Engineer: How does a nanobody grip a surface crowded with acidic side chains, with small hydrophobic patches between them? Carboxylates are costly to pull out of water unless they find polar partners. The target is a methylated-DNA-[protein]-cysteine S-methyltransferase DNA binding domain-containing protein from Actinomycetes.

Target: MDSVTDRVVEVVDSIPEGRVMTYGAVARVAGTGARAVGRVLHDGGHDIPWWRVVDAGGRPYGAATEYVRKRFLEESTPLDVDRRGTVVNLATASWSPDERHA

Starting nanobody: QVQLVESGGALVQPGGSLRLSCAASGFTLRNYLTRWYRQAPGKEREWVAGISGRLGLPSYEDSVKGRFTISRDDARNTVYLQMNSLKPEDTAVYYCAARNPFRPRPSGEYDYWGQGTQVTVSS

Analyst: The structures and binding effects here are all computed, so they are plausible estimates rather than measurements. Numbering runs sequentially along each chain, without an antibody scheme. Every swap is in the binder, and each design is built on and compared with the best so far, the reference.

Engineer: What do P101->Y and F102->R in CDR3 do?

Analyst: The design scores far below the reference. Binder P101 rests on target V9 and D13, and binder F102 on target M1, D6 and V9. Added bulk and charge may spoil that fit, but the model cannot place the variant reliably.

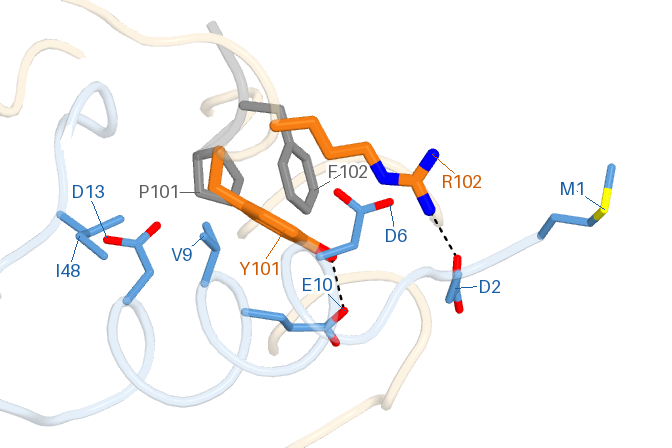
P101->Y and F102->R, with old side chains gray, new ones orange, and target residues including V9 and D13 blue. In every panel, a dashed line is a polar contact in that particular model; the description keeps to bonds found in a majority of the models.

Engineer: And F102->R with L55->K in CDR2?

Analyst: The calculation strongly disfavors it and leaves its placement uncertain. Binder L55 lies against target R7 and E10. Both swaps trade hydrophobic packing for positive charge, which an acidic surface apparently does not always repay.

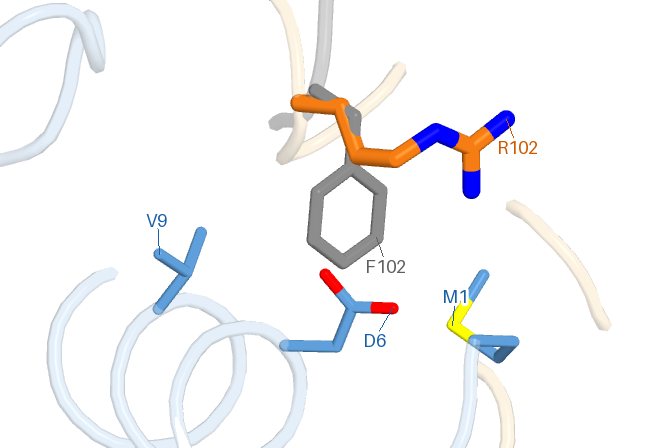
F102->R beside target M1, D6 and V9.

Engineer: What about S59->Y in CDR2 with P106->Y in CDR3?

Analyst: It ranks worse. Binder Y59 keeps target W95 and adds S14, while binder Y106 spreads over target D47, I48, P49, W51 and R71, where proline only grazes D47. Binder L57 loses target V29, but with so much gained, the contacts do not readily explain the result.

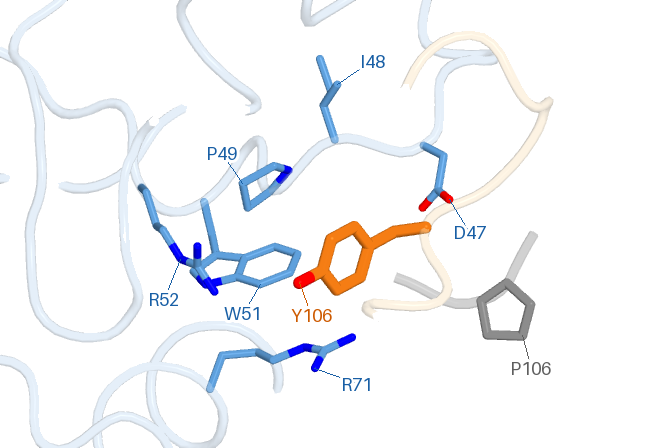
P106->Y with target D47, I48, P49, W51 and R71.

Engineer: How about G53->E in CDR2 and R99->S in CDR3?

Analyst: By the model, this design is far less likely to bind, and no dependable complex emerges. Binder R99 forms salt bridges with target D13 and D47, which serine cannot replace, and the new glutamate would sit near target E10. Either could be responsible.

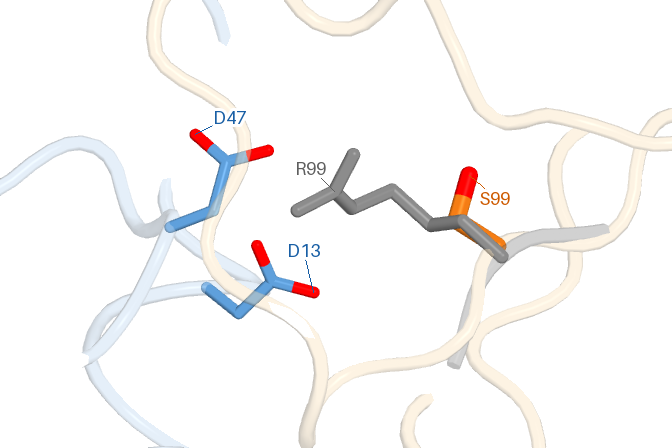
R99->S with target D13 and D47.

Engineer: Suppose R99->Y comes with L57->Q in CDR2.

Analyst: That is predicted to be very damaging, with no settled binding mode. Tyrosine also lacks the charge for those bridges, and glutamine puts a polar amide where binder L57 nestles among target V11, V29 and P97.

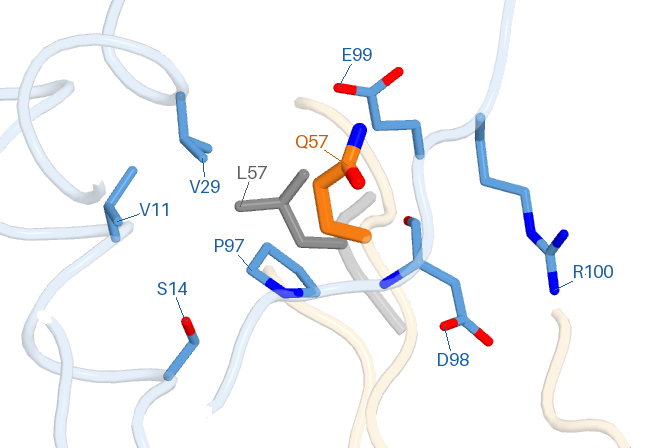
L57->Q among target V11, V29 and P97.

Engineer: What happens with R35->M in CDR1 plus P106->Y?

Analyst: It ranks far worse and cannot be positioned with confidence. Binder R35 hydrogen-bonds to the backbone of target D13, S14 and I15, and methionine's side chain has no donors. That loss is a plausible cause, though not isolated.

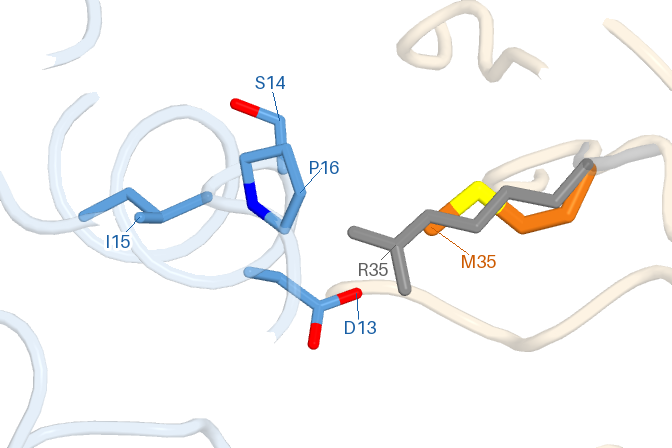
R35->M beside target D13, S14, I15 and P16.

Engineer: And S52->K alone, in CDR2?

Analyst: It scores far below the reference. Binder S52 sits against target E10 and hydrogen-bonds to it. Lysine offers a complementary charge, yet yields no reliable complex, suggesting too little room for a long side chain.

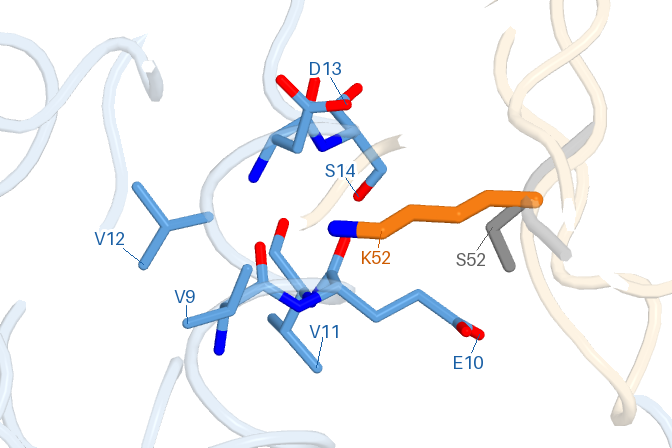
S52->K near target E10, D13 and S14.

Engineer: What of S52->R with P58->Y, also in CDR2?

Analyst: The pair is heavily disfavored by the calculation, and its geometry is unresolved. Arginine may crowd target E10 as lysine would, while tyrosine could disturb the backbone hydrogen bond between binder P58 and target D98.

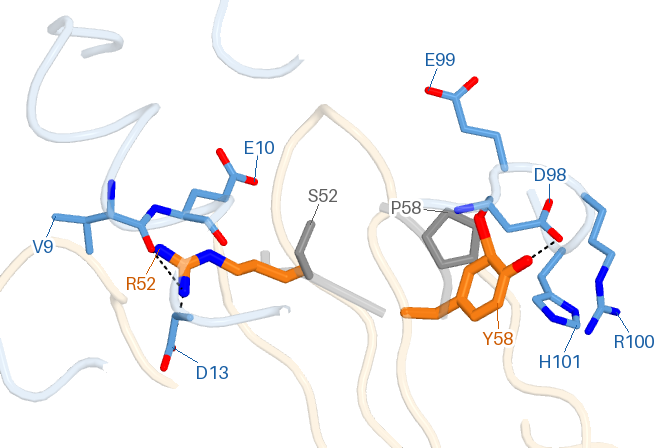
S52->R and P58->Y with target residues including E10 and D98.

Engineer: How do L33->D in CDR1 and S107->T in CDR3 fare?

Analyst: Binding becomes much less likely, by the model, which finds no convincing arrangement. Binder L33 leans on target D13, so aspartate would bring like charges together. Binder S107 meets target D47 through a backbone hydrogen bond, making threonine seem the milder swap.

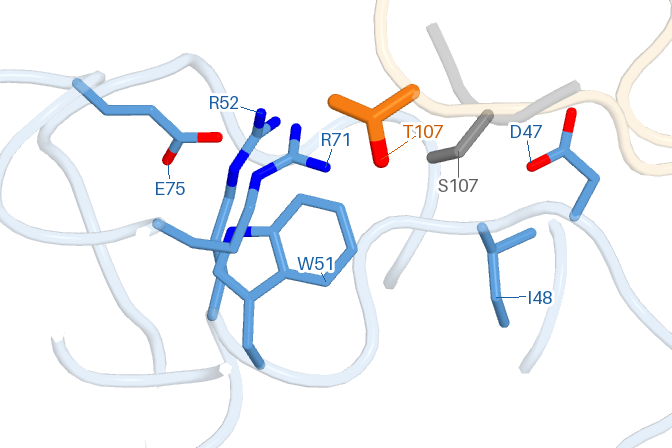
S107->T near target D47, W51 and R71.

Engineer: What about G53->K by itself?

Analyst: It ranks far worse, without a trustworthy placement. Binder G53 only brushes target E10. Since designs with either charge here fare badly, the loop probably needs glycine's small size or backbone freedom.

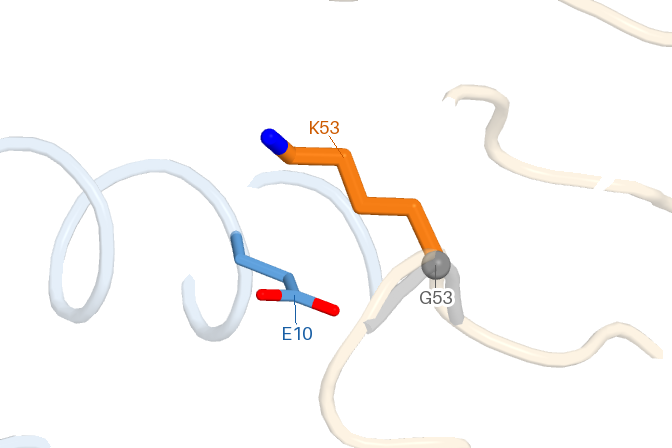
G53->K beside target E10.

Engineer: And P58->I with S107->D?

Analyst: This design scores far above the reference and replaces it. Binder I58 keeps the backbone bond to target D98, extends that pairing to E99, and rests against target E99 and H101. Binder D107 exchanges the bond to target D47 for a hydrogen bond to target Y67 and a salt bridge with R71.

Elsewhere, binder R35 and Y37 engage target E17 and binder I51 meets target H101, while binder D62 loses its bridge to target R19. A closer fit along the target's C-terminal strand may explain the gain, but neither swap can take sole credit.

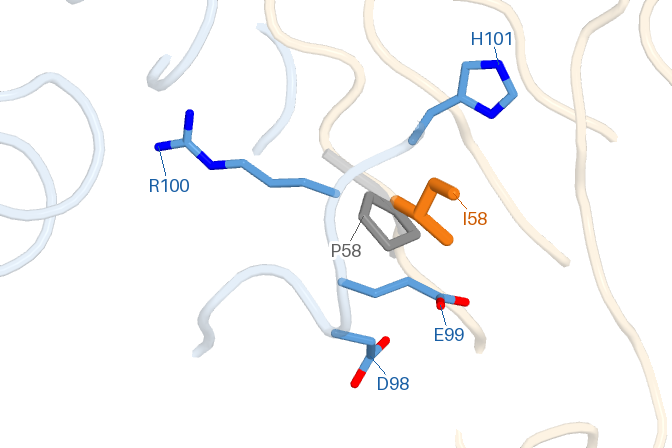
P58->I along target D98, E99, R100 and H101.

Engineer: From there, what do I58->D and, in CDR3, R105->K do?

Analyst: The calculation disfavors them. Binder D58 loses the strand pairing and only skims the target, perhaps repelled by target D98 and E99. Binder K105 lacks the backbone hydrogen bond that arginine makes with target D47, and the new bonds to target E17 disappear.

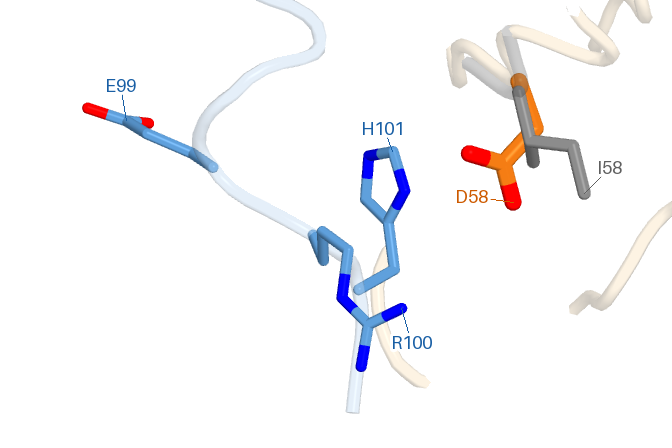
I58->D beside target E99, R100 and H101.

Engineer: How about S59->M with P104->H in CDR3?

Analyst: The pair is predicted to be advantageous, and both swaps enter the reference. Binder M59 covers target S14 as well as W95, and binder H104 grazes target D47, where proline has no lasting contact. Binder R35 loses its bond to target I15. Flexible methionine may suit this patch, but tyrosine reaches the same residues in a design that ranks worse, so the cause stays open.

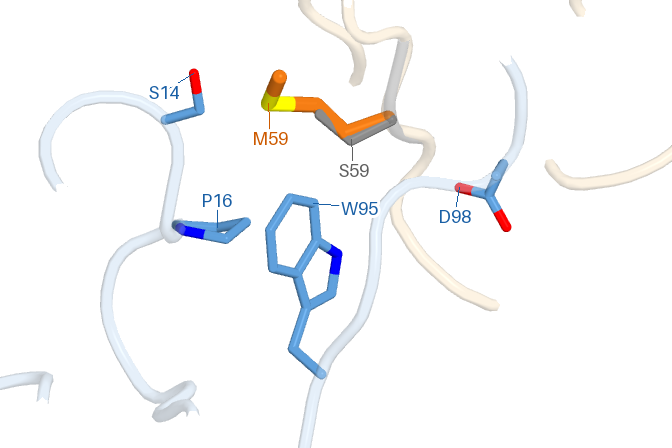
S59->M with target S14, P16, W95 and D98.

Engineer: What does D107->P do alone?

Analyst: It ranks better and becomes the reference. In the preceding design, binder D107 no longer holds any steady target contact. Proline settles against target D47, I48, P49 and W51, although binder Y37 loses its bond to target E17. The nonpolar ring probably suits this largely hydrophobic patch, and may stiffen the loop.

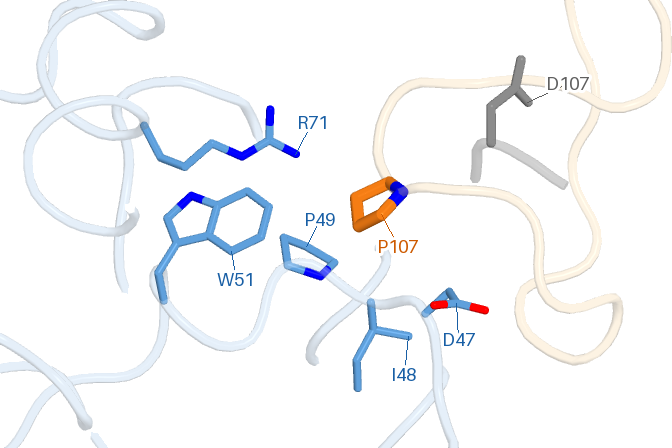
D107->P with target D47, I48, P49 and W51.

Engineer: And S52->R with P106->Y on this background?

Analyst: That scores far below the reference, with no clear docking. Binder P106 has only a glancing contact with target D47, whereas binder S52 still hydrogen-bonds to target E10. Crowding at the serine's position would fit the earlier designs, though tyrosine may contribute.

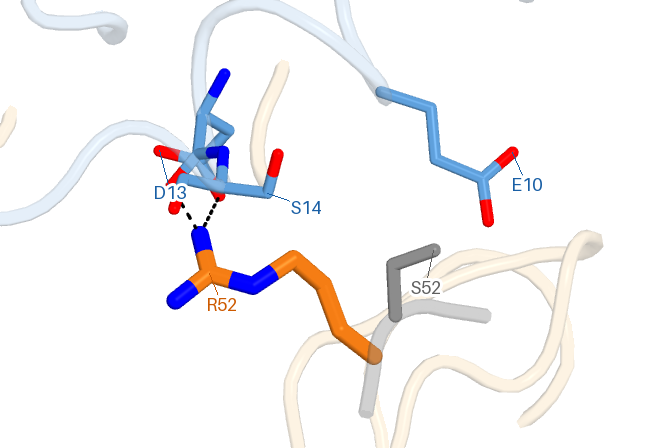
S52->R near target E10, D13 and S14.

Engineer: What about R54->K in CDR2?

Analyst: It is predicted to be tolerated, ranking about level, so the reference keeps arginine. Lysine preserves the backbone hydrogen bond to target E10 and adds a salt bridge with target D2. That bridge may be too exposed to water to matter.

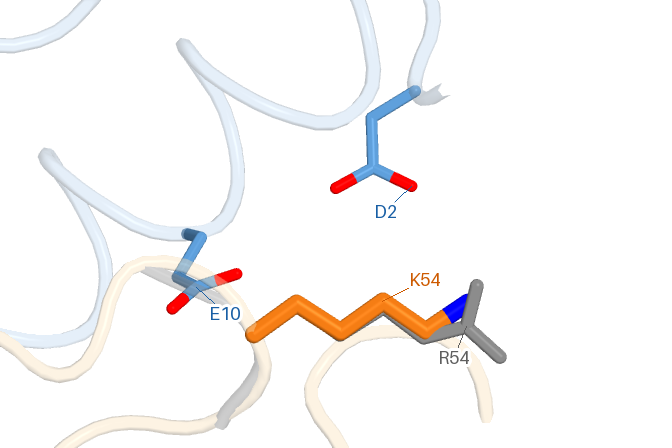
R54->K with target D2 and E10.

Engineer: And I58->R with P101->N?

Analyst: By the model, it is less likely to bind. Binder R58 retains the backbone bond to target D98 but loses target E99 and H101, and its neighbors also lose contacts along that stretch. Binder N101 keeps target V9 but drops D13. Either swap could account for the decline.

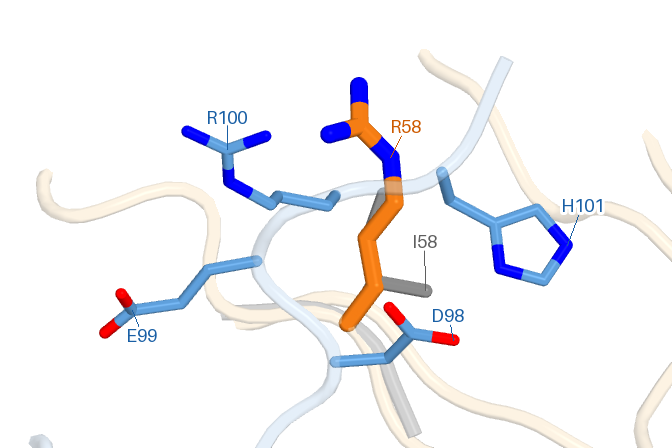
I58->R along target D98, E99, R100 and H101.

Engineer: Which design comes out best overall?

Analyst: The one carrying P58->I, S59->M, P104->H and S107->P, the last reached by way of aspartate. It ranks far better than the start, and its predicted interface is confident.

Final nanobody: QVQLVESGGALVQPGGSLRLSCAASGFTLRNYLTRWYRQAPGKEREWVAGISGRLGLIMYEDSVKGRFTISRDDARNTVYLQMNSLKPEDTAVYYCAARNPFRHRPPGEYDYWGQGTQVTVSS

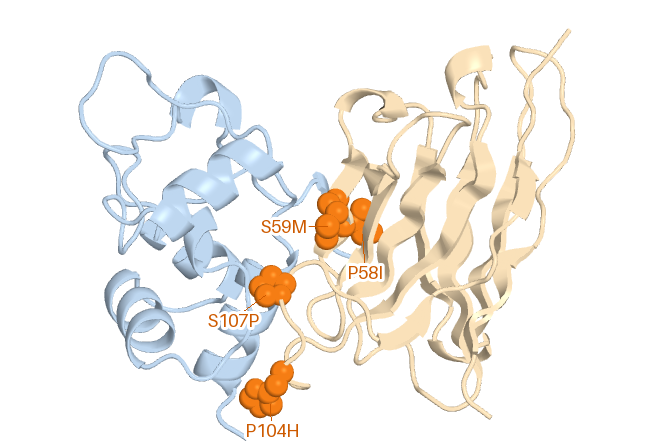
The whole final complex, with the target pale blue, the binder pale orange, and side chains that differ from the start as orange spheres.

Engineer: So what does this target want from a binder?

Analyst: The predictions favor a CDR2 that stays small at S52 and G53, holding target E10 with serine and backbone hydrogen bonds. They then favor hydrophobic side chains: binder L55 on target R7 and E10, binder L57 on target V11, V29 and P97, binder I58 along the C-terminal strand, and binder M59 on target W95. In CDR3, binder P101 and F102 cover target V9, and binder P107 covers the patch around target W51.

Positive charge is favored where it has specific partners, with binder R35 at target S14 and E17, and binder R99 at target D13 and D47. The predictions argue against long side chains at binder positions 52 and 53, acids beside target acids, and trading hydrophobic packing for charge merely because the target is acidic. Single swaps support the preferences at positions 52, 53 and 107, while the rest are inferred from paired swaps and modelled contacts.